# Side-chain swaps in an antibody Fv against a KTSC domain-containing protein

The target is a KTSC domain-containing protein from Flavobacteriales.

Target sequence: MQNPNMPSSVIRKYFYKPELQILTIVYVSGAVYDYLDVPQQVFDDFRAAFSKGTYLNKNIKPNFCYEKRDDI

Starting Fv, numbered sequentially along each chain: VH: QVQLQQSGAELVKPGASVKLSCKASGYNFTYVTLYWVKQRPGQGLEWIGEILVYNGTTNFNEKFKSKATLTVDKSSSTAYMQLSSLTSEDSAVYYCTRGPTFEYWGQGTLVTVSA VL: DIQMTQSPASLSVSVGETVTITCRASENIDDSLAWYQQKQGKSPQLLVYAASSLADGVPSRFSGSGSGTQYSLKINSLQSEDFGSYYCQHDSENTATFGGGTKLEIK

Predicted starting complex, target first:
């Protein structure tokens, strides 16, 4: 079930700041989200996933707080 | 190294329940999804369900929603699957495996349901 | 739910031959497909992920291809250790679905 406030699941790019444990997702829609307190292991699994969008929806969105960024 | 060690073979009677275990080592157990898979003798692989260890959220193959219960014990890094109301159709090898790559599988647990 | 139709169900071939196994999804799965090998009495082993990426340690005679709803696993110059069963698999938000399997037997 998709939350109506969630952006498109199609990921344009991503990057991870290990020292801060922040995973930033840039969606093809232009929306940018920071997922907080994301451990290195979760980022490594996300990067290795067969479908990064599926992994994000199943394993990151439900488990980690997020902040929408104002800058793109 | 990532390892999934499953509990030993079970011989059980029809109508009983059985609880299978899958102990993980070599990674942080809390942040993964564990999957359970059934394989009857000479048959293919059949997905039973999954559990997101972090919050206990489960998803099931419709066929198994009333048959299987998935739980985790984070303190022992162990996942469990309980199978209820056993029939001969439940006789199979049951595997646990770790997503997202499914590179790591347990060795399987044979369950034999016999009157 | 997404259904995976795998073919053929069995195949009898000789060492040295080239084999192709196919998997059809009921809808577009955007390369979210894996292939597994299972030798008798053993747990499955990952061969290919993301439709075409070879898992670590898998011989280059294996290759995956396809897009959309149609995917294939190819084994060039079959070796004796390649006999066994093969499965495709799609993982989604709500289901993980295996194909019916292909048993690869010695001719």
């Amino acid at each position: 079930m998709q939350n109506p406030n969630m952006p498109s699941s199609v990921i344009r790019k991503y990057f991870y700041k290990p020292e801060l444990q922040i995973l930033t997702i840039v969606y093809v829609s232009g929306a940018v989200y920071d997922y907080l307190d994301v451990p290195q292991q979760v980022f490594d699994d996300f990067r290795a996933a067969f479908s990064k969008g599926t992994y994000l929806n199943k394993n990151i969105k439900p488990n980690f707080c997020y902040e929408k960024r104002d800058d793109i | 190294q990532v390892q999934l060690q499953q509990s030993g073979a079970e011989l059980v009677k029809p109508g009983a329940s059985v609880k299978l275990s899958c102990k993980a080592s070599g990674y942080n157990f809390t942040y993964v999804t564990l999957y359970w898979v059934k394989q009857r003798p000479g048959q293919g692989l059949e997905w039973i369900g999954e559990i997101l260890v972090y919050n206990g959220t489960t998803n099931f193959n419709e066929k198994f929603k009333s048959k299987a219960t998935l739980t985790v014990d984070k303190s022992s890094s162990t996942a469990y699957m309980q199978l209820s109301s056993l029939t001969s159709e439940d006789s199979a090898v049951y595997y646990c495996t770790r997503g997202p790559t499914f590179e790591y599988w347990g060795q399987g647990t044979l369950v034999t349901v016999s009157a | 739910d997404i259904q995976m139709t795998q073919s053929p169900a069995s195949l009898s071939v000789s060492v040295g031959e080239t084999v192709t196994i196919t998997c059809r999804a009921s809808e577009n799965i955007d390369d979210s497909l894996a292939w597994y090998q299972q030798k008798q009495g053993k747990s499955p082993q990952l061969l290919v992920y993301a439709a075409s990426s070879l898992a670590d340690g898998v011989p280059s005679r294996f290759s995956g291809s396809g897009s959309g709803t149609q995917y294939s696993l190819k084994i060039n110059s079959l070796q004796s250790e390649d006999f066994g069963s093969y499965y495709c698999q799609h993982d989604s938000e709500n289901t993980a679905t295996f194909g019916g399997g292909t048993k690869l037997e010695i001719k």

Every structure and outcome here is computed from predicted complexes and their interfaces, and none is measured.

## Glutamate in place of light-chain Ala34 and Ala50

The first candidate puts glutamate in place of both light-chain Ala34, which rests against target Phe50, and light-chain Ala50, which grazes the same ring. The result is a predicted loss of affinity, so the starting design remains the reference, the design on which the next swaps are made.

No reliable bound arrangement emerges. Negative charges beside an aromatic ring are probably costly to strip of water, though the two swaps cannot be judged separately.

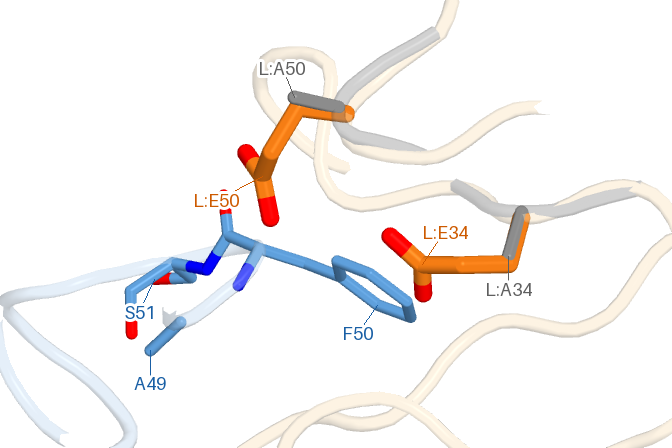
Glutamate in place of light-chain Ala34 and Ala50, laid onto the earlier pose near target Ala49, Phe50 and Ser51, with old side chains gray, new ones orange and target residues blue. Dashes in these pictures mark polar contacts in a single prediction; only those that persist from model to model count as bonds in the text.

## Lysine in place of heavy-chain Tyr27, serine in place of heavy-chain Tyr54

Lysine replaces heavy-chain Tyr27, which brushes target Gln41, and serine replaces heavy-chain Tyr54, which lies against target Asn63. Should these swaps be made, recognition of the target is expected to improve. Both carry forward into the new reference.

The lysine still only brushes Gln41, while the serine hydrogen-bonds to Asn63. Heavy-chain Asn28 trades its backbone hydrogen bond to target Gln41 for packing there, and gains hydrogen bonds to target Asp45 and Tyr55. This richer polar network may explain the gain, which belongs to the pair.

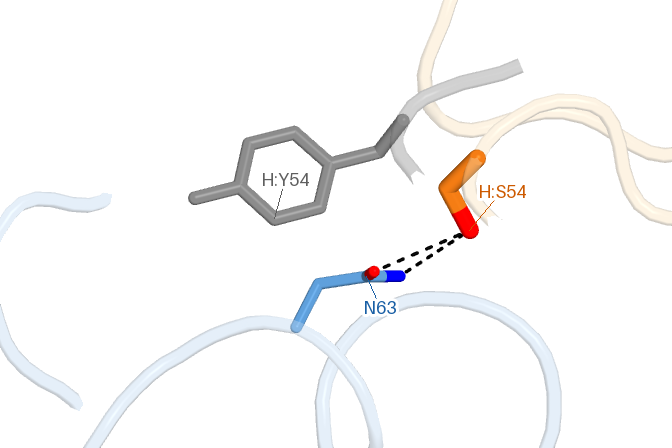
Serine in place of heavy-chain Tyr54, with target Asn63.

## Histidine in place of heavy-chain Pro100, glutamate in place of light-chain Tyr49

Heavy-chain Pro100, nestled against target Asp45, Ala49 and Tyr55, becomes histidine. Light-chain Tyr49, a framework residue against target Phe50, becomes glutamate. The model says this greatly weakens the interface, and the reference stands.

The complex cannot be placed with confidence. Losing proline's compact ring in CDR-H3, putting a charge beside the target's phenylalanine, or both could be responsible.

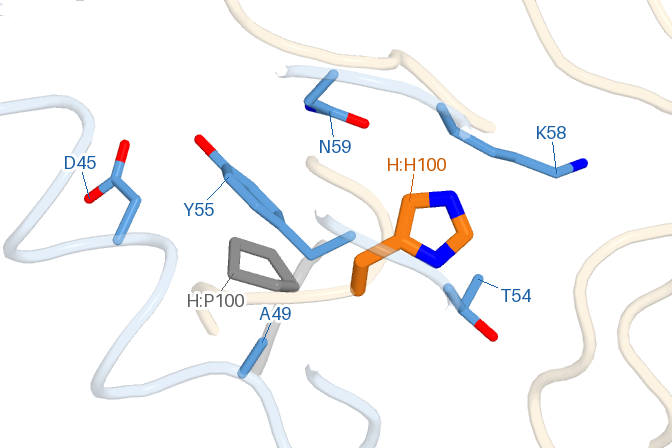
Histidine in place of heavy-chain Pro100, with target Asp45, Ala49, Tyr55 and their neighbours.

## Leucine in place of heavy-chain Ser54, aspartate in place of light-chain Ser32

Here leucine replaces heavy-chain Ser54, the hydrogen-bond partner of target Asn63, and aspartate replaces light-chain Ser32, which has no consistent target contact. The predicted interface is likely far worse than the reference's, and neither swap is kept.

There is no dependable structure to inspect. Leucine's side chain cannot hydrogen-bond, but the added charge may also matter.

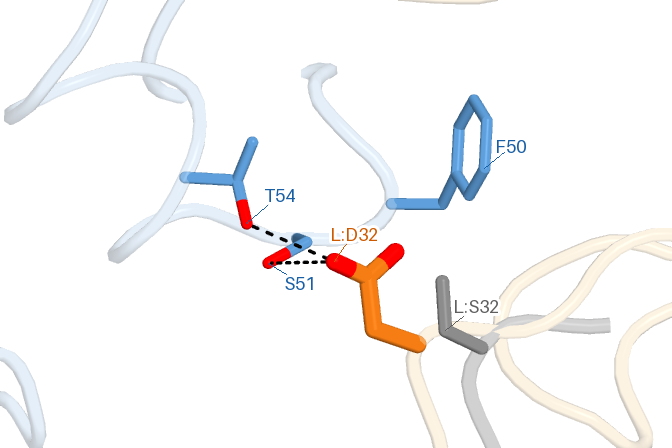
Aspartate in place of light-chain Ser32, with target Phe50, Ser51 and Thr54.

## Serine in place of heavy-chain Thr101

Heavy-chain Thr101 in CDR-H3 sits against target Ala48 and Phe50. With serine in its place, predicted binding is reduced, so threonine stays.

The new contacts are uncertain. Serine keeps the hydroxyl but lacks the methyl group, which suggests that this small nonpolar piece helps the fit.

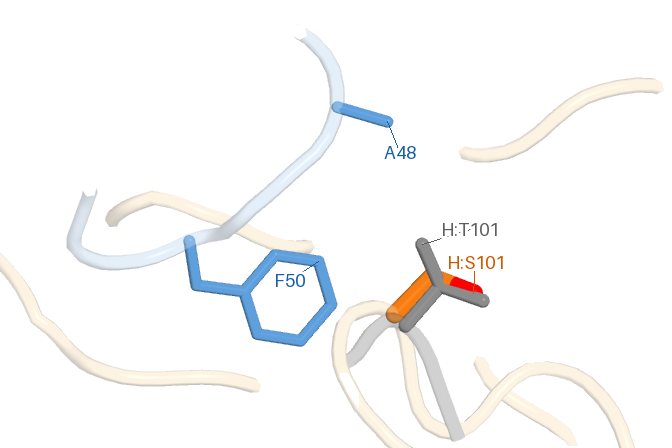
Serine in place of heavy-chain Thr101, with target Ala48 and Phe50.

## Lysine in place of heavy-chain Tyr31

Heavy-chain Tyr31 in CDR-H1 lies against target Val42, Asn63 and Phe64 and makes a backbone hydrogen bond with target Tyr55. The lysine candidate shows a large predicted loss of affinity and is set aside.

It finds no convincing position on the target. A flexible, charged chain is probably a poor substitute for a broad ring on this partly hydrophobic patch.

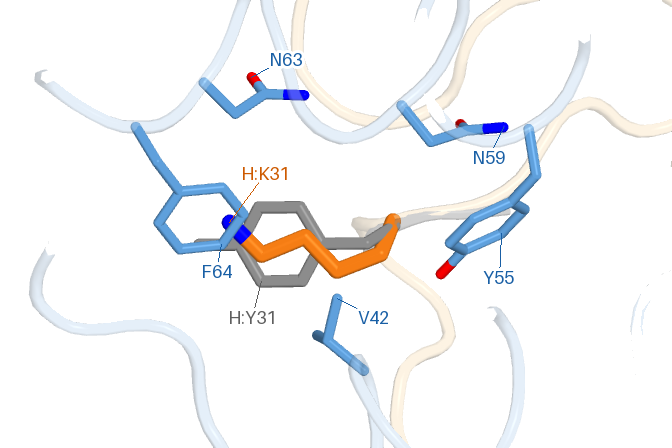
Lysine in place of heavy-chain Tyr31, laid onto the earlier pose near target Val42, Tyr55, Asn63 and Phe64.

## Tyrosine in place of heavy-chain Pro100, valine in place of light-chain Tyr49

Tyrosine now replaces heavy-chain Pro100 beside target Asp45, Ala49 and Tyr55, and valine replaces light-chain Tyr49 beside target Phe50. Should both swaps be made, recognition is predicted to deteriorate sharply. The reference is unchanged.

The binding geometry is unresolved. Tyrosine may crowd the proline's site and valine may fall short of the target's ring, but their effects are not separated.

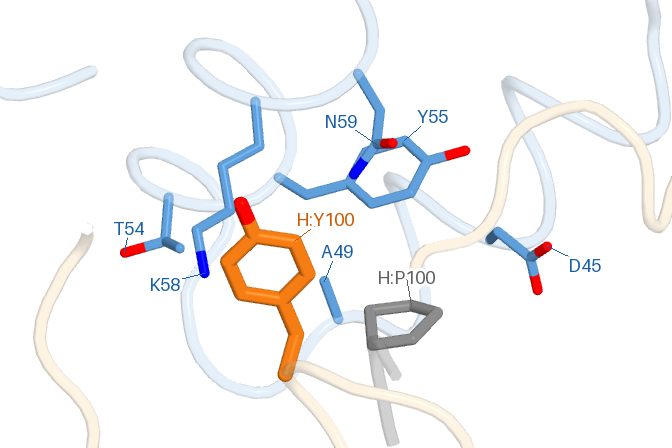
Tyrosine in place of heavy-chain Pro100, laid onto the earlier pose near target Asp45, Ala49 and Tyr55.

## Arginine in place of heavy-chain Tyr35

Heavy-chain Tyr35 hydrogen-bonds to target Lys58. The model says arginine here weakens the interface severely, so tyrosine is retained.

No trustworthy complex results. Repulsion is a plausible cause, since the swap sets a positive charge next to the target's lysine.

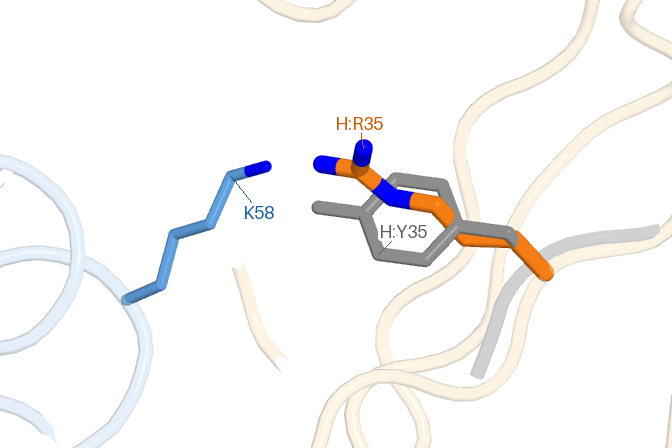
Arginine in place of heavy-chain Tyr35, laid onto the earlier pose near target Lys58.

## Glutamine in place of heavy-chain Leu52

This candidate has glutamine in place of heavy-chain Leu52, a CDR-H2 residue leaning on target Lys58. Its computed interface is likely about equal to the reference's, and leucine stays.

Glutamine leans on the same lysine. The contact apparently tolerates either a polar or a nonpolar side chain of about this size.

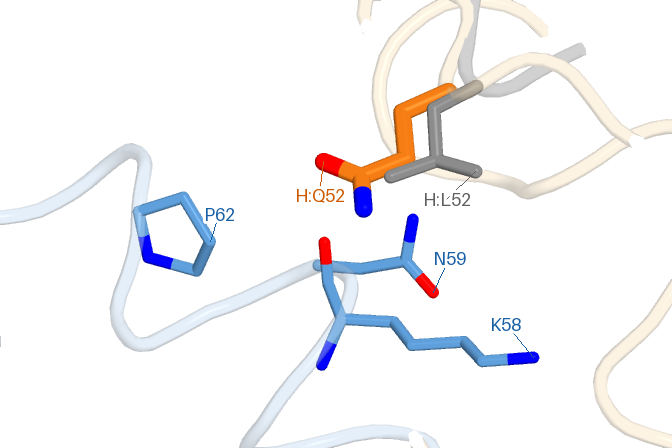
Glutamine in place of heavy-chain Leu52, with target Lys58, Asn59 and Pro62.

## Isoleucine in place of heavy-chain Thr101

We return to heavy-chain Thr101, against target Ala48 and Phe50. With isoleucine there, binding is expected to fall, and the swap is dropped.

The prediction settles on no clear arrangement. Isoleucine keeps the branching but adds bulk and loses the hydroxyl. Since serine also does worse, the site seems to favor threonine's particular size and polarity.

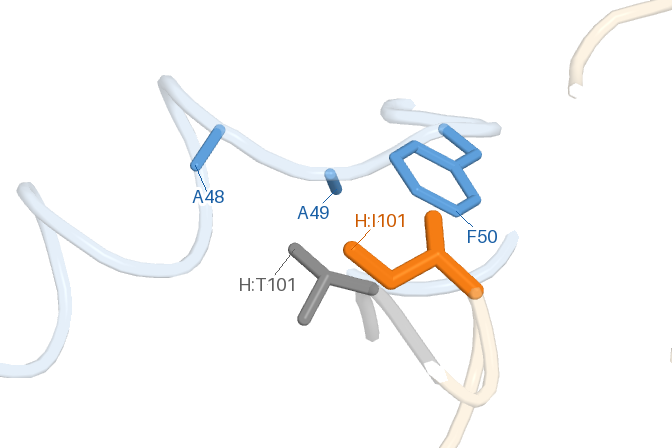
Isoleucine in place of heavy-chain Thr101, laid onto the earlier pose near target Ala48, Ala49 and Phe50.

## Glutamate in place of light-chain Asp91

Light-chain Asp91 in CDR-L3 forms a salt bridge with target Lys58 in the starting design, but hardly reaches it in the reference. Glutamate in its place gives a predicted gain in affinity, and this candidate becomes the reference.

The glutamate makes the salt bridge, probably because its extra methylene carries the charge farther. Nearby, light-chain Glu93 gains packing against target Thr54, while light-chain Ser92 loses its backbone hydrogen bond to target Lys58.

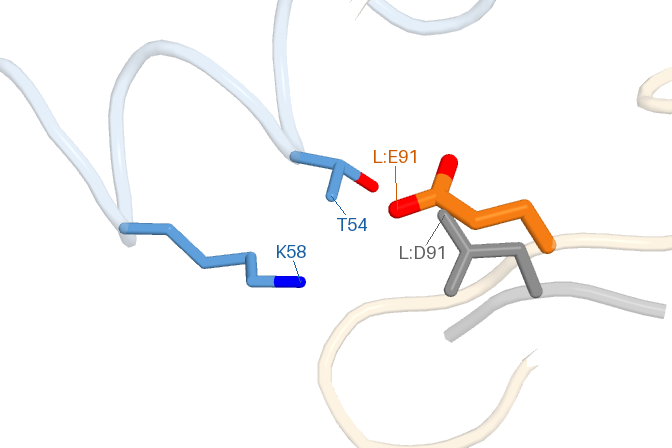
Glutamate in place of light-chain Asp91, with target Thr54 and Lys58.

## Arginine in place of heavy-chain Tyr31

Heavy-chain Tyr31 still covers target Val42, Asn63 and Phe64, with its backbone bond to target Tyr55. Should arginine replace it, modelled recognition deteriorates greatly, so the reference holds.

The bound position is again doubtful. Arginine's flat end evidently does not rescue the site. As with lysine, the cause could be the lost ring, the new charge or both.

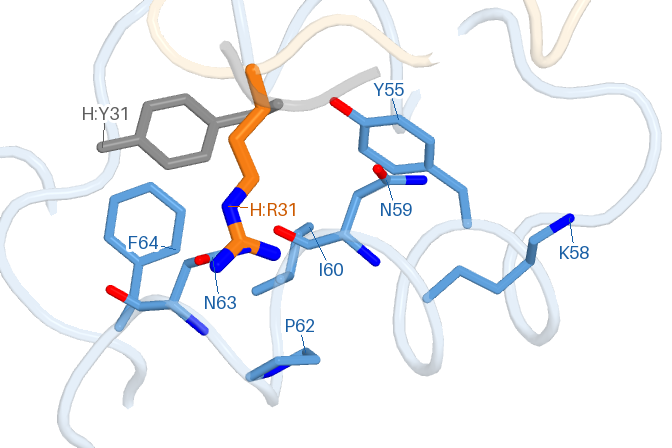
Arginine in place of heavy-chain Tyr31, laid onto the earlier pose near target Tyr55, Asn59, Asn63 and Phe64.

## Lysine in place of heavy-chain Asn28, serine in place of heavy-chain Asn55

Heavy-chain Asn28, which touches target Gln41 and Val42 and hydrogen-bonds to target Asp45 and Tyr55, becomes lysine. Heavy-chain Asn55, which skims target Pro62, becomes serine. The model says the pair leaves the interface much weaker, and neither is adopted.

No new contacts can be read reliably. Asn28 has more interactions to lose, but this candidate alone cannot assign the blame.

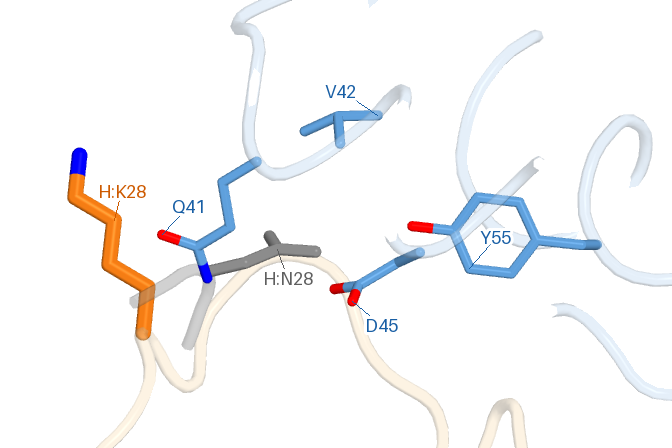
Lysine in place of heavy-chain Asn28, with target Gln41, Val42, Asp45 and Tyr55.

## Tyrosine in place of heavy-chain Lys27

Heavy-chain Lys27, now resting against target Gln41, reverts to the original tyrosine. The modelled interface is likely far worse than the reference's, so lysine stays.

The candidate has no secure placement. Lysine appears to matter in this background, although its modest contact does not explain so large an effect.

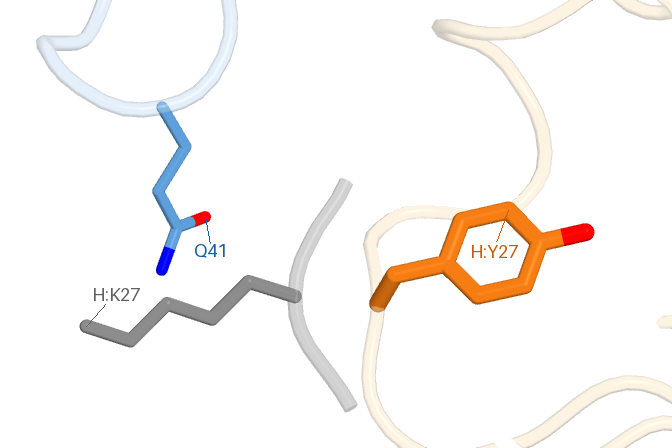
Tyrosine in place of heavy-chain Lys27, with target Gln41.

## Lysine in place of heavy-chain Asn28

This time heavy-chain Asn28, with its contacts to target Gln41, Val42, Asp45 and Tyr55, is the only residue changed. With lysine in its place, predicted binding is greatly reduced, and asparagine remains.

Again no credible complex appears, so this swap is damaging even without the serine at heavy-chain position 55. Lysine might seem a natural partner for target Asp45, but the site probably needs a short amide that both donates and accepts hydrogen bonds.

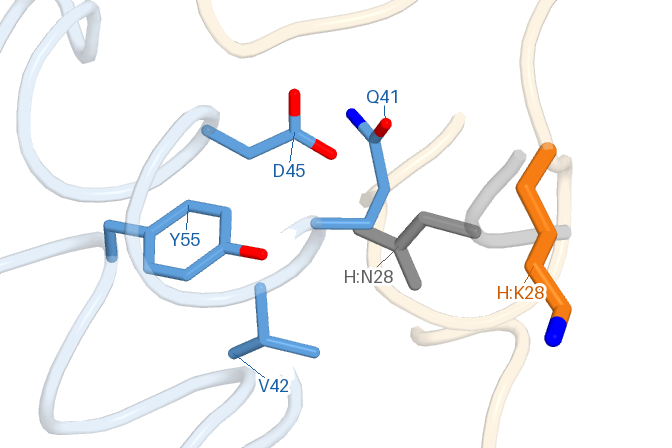
Lysine in place of heavy-chain Asn28, shown among target Gln41, Val42, Asp45 and Tyr55.

## Asparagine in place of heavy-chain Gly99

Heavy-chain Gly99 in CDR-H3 makes no lasting contact with the target. Asparagine in its place brings a large predicted gain in affinity and enters the reference.

The asparagine hydrogen-bonds to target Asn59. Heavy-chain Asn28 regains its backbone bond to target Gln41 but leaves target Val42, and light-chain Glu93 no longer rests on target Thr54. The likely benefit is a polar side chain reaching a partner that glycine leaves unengaged.

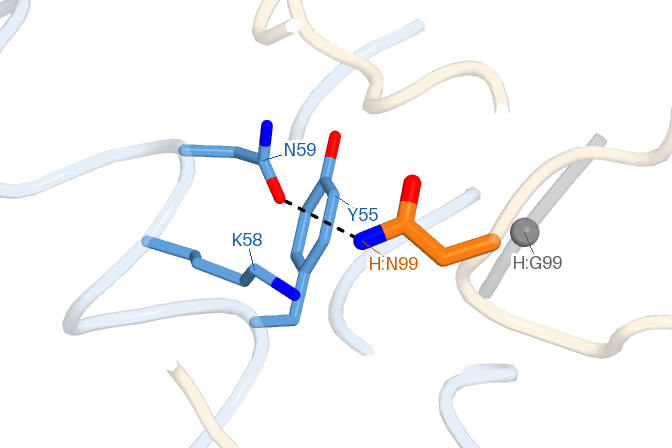
Asparagine in place of heavy-chain Gly99, with target Tyr55, Lys58 and Asn59.

## Aspartate in place of heavy-chain Lys27 and Glu50

Aspartate replaces both heavy-chain Lys27, which now just grazes target Gln41, and heavy-chain Glu50, which forms a salt bridge with target Lys58. Should both swaps be made, recognition is expected to deteriorate. The reference is kept.

The salt bridge survives, and heavy-chain Asp27 settles against Gln41. Heavy-chain Tyr31 adds a backbone hydrogen bond to target Asn59, while heavy-chain Leu52 and Asn99 gain packing with target Pro62 and Tyr55, respectively. However, heavy-chain Asn28 loses its packing with target Gln41 and Asp45 and its hydrogen bond to the latter. Those losses may outweigh the additions, though neither swap is isolated.

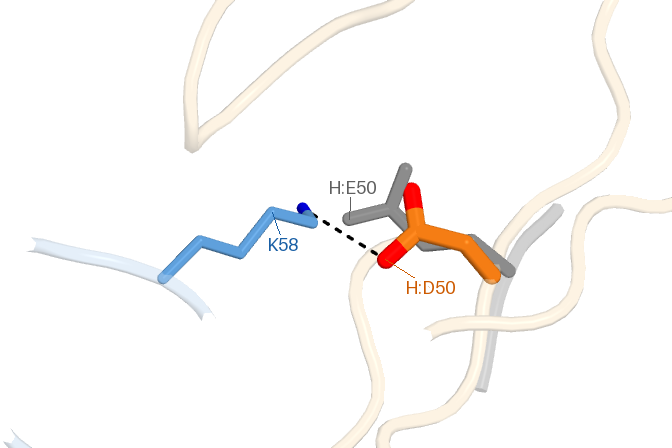
Aspartate in place of heavy-chain Glu50, with target Lys58.

## Asparagine in place of heavy-chain Tyr35, tyrosine in place of heavy-chain Arg98

Heavy-chain Tyr35, hydrogen-bonded to target Lys58, becomes asparagine, and heavy-chain Arg98, salt-bridged to target Asp45, becomes tyrosine. The model says these swaps greatly weaken the interface, so neither is carried forward.

The shorter asparagine makes no stable target contact, and the tyrosine offers Asp45 only a hydrogen bond. Heavy-chain Lys27 picks up a salt bridge to that aspartate, while heavy-chain Asn28 loses the same contacts as in the previous candidate. The new bridge apparently cannot offset disruption around both charged target residues.

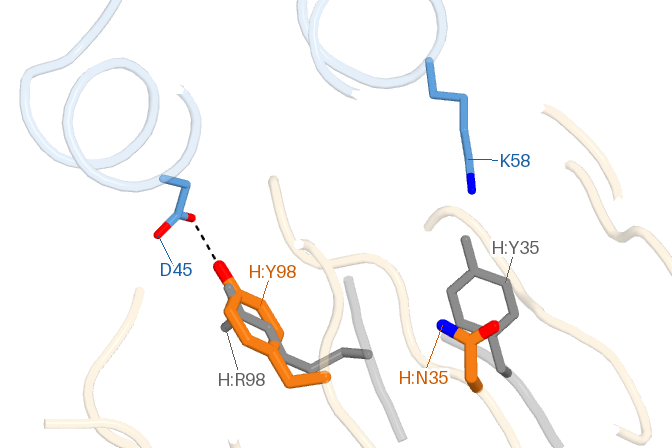
Tyrosine in place of heavy-chain Arg98 and asparagine in place of heavy-chain Tyr35, with target Asp45 and Lys58.

## The final design and what the target wants

The best design has lysine in place of Tyr27, serine in place of Tyr54 and asparagine in place of Gly99 in the heavy chain, plus glutamate in place of light-chain Asp91. Its predicted binding is far better than the starting design's, and its interface is modelled with confidence.

Final Fv: VH: QVQLQQSGAELVKPGASVKLSCKASGKNFTYVTLYWVKQRPGQGLEWIGEILVSNGTTNFNEKFKSKATLTVDKSSSTAYMQLSSLTSEDSAVYYCTRNPTFEYWGQGTLVTVSA VL: DIQMTQSPASLSVSVGETVTITCRASENIDDSLAWYQQKQGKSPQLLVYAASSLADGVPSRFSGSGSGTQYSLKINSLQSEDFGSYYCQHESENTATFGGGTKLEIK

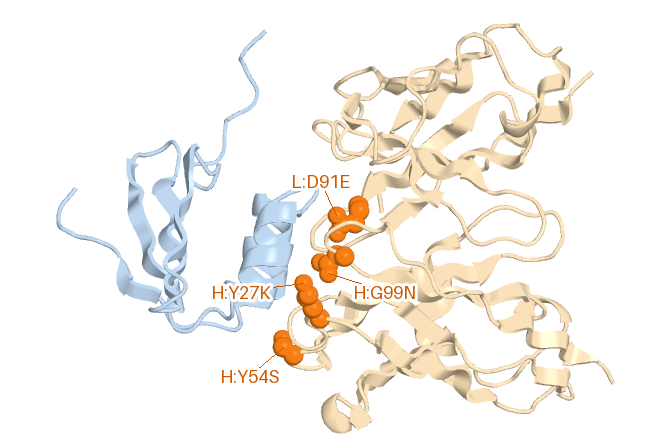
The whole final complex, with the target pale blue, the binder pale orange and side chains that differ from the start as orange spheres.

Around target Lys58, the predictions favor acids with enough reach, heavy-chain Glu50 and light-chain Glu91, supported by a hydrogen bond from heavy-chain Tyr35. Neighbouring heavy-chain Leu52 can equally be glutamine. At target Asp45, they favor the positive charge of heavy-chain Arg98 and the short amide of heavy-chain Asn28, with lysine beside it at position 27. Small polar side chains suit the target's asparagines: heavy-chain Thr33 and Asn99 for Asn59, and heavy-chain Ser54 for Asn63, though that serine is never tested alone.

For packing, the predictions favor the aromatic ring of heavy-chain Tyr31 over target Val42 and Phe64, and compact residues at heavy-chain Pro100 and Thr101. That threonine joins heavy-chain Phe102 and light-chain Leu46 and Tyr49 in an uncharged cradle for target Phe50.

The predictions disfavor positive charge at heavy-chain positions 28, 31 and 35, and either serine or isoleucine at heavy-chain position 101. Acids around target Phe50 and bulky rings in place of heavy-chain Pro100 also look best avoided, although that evidence comes only from paired swaps.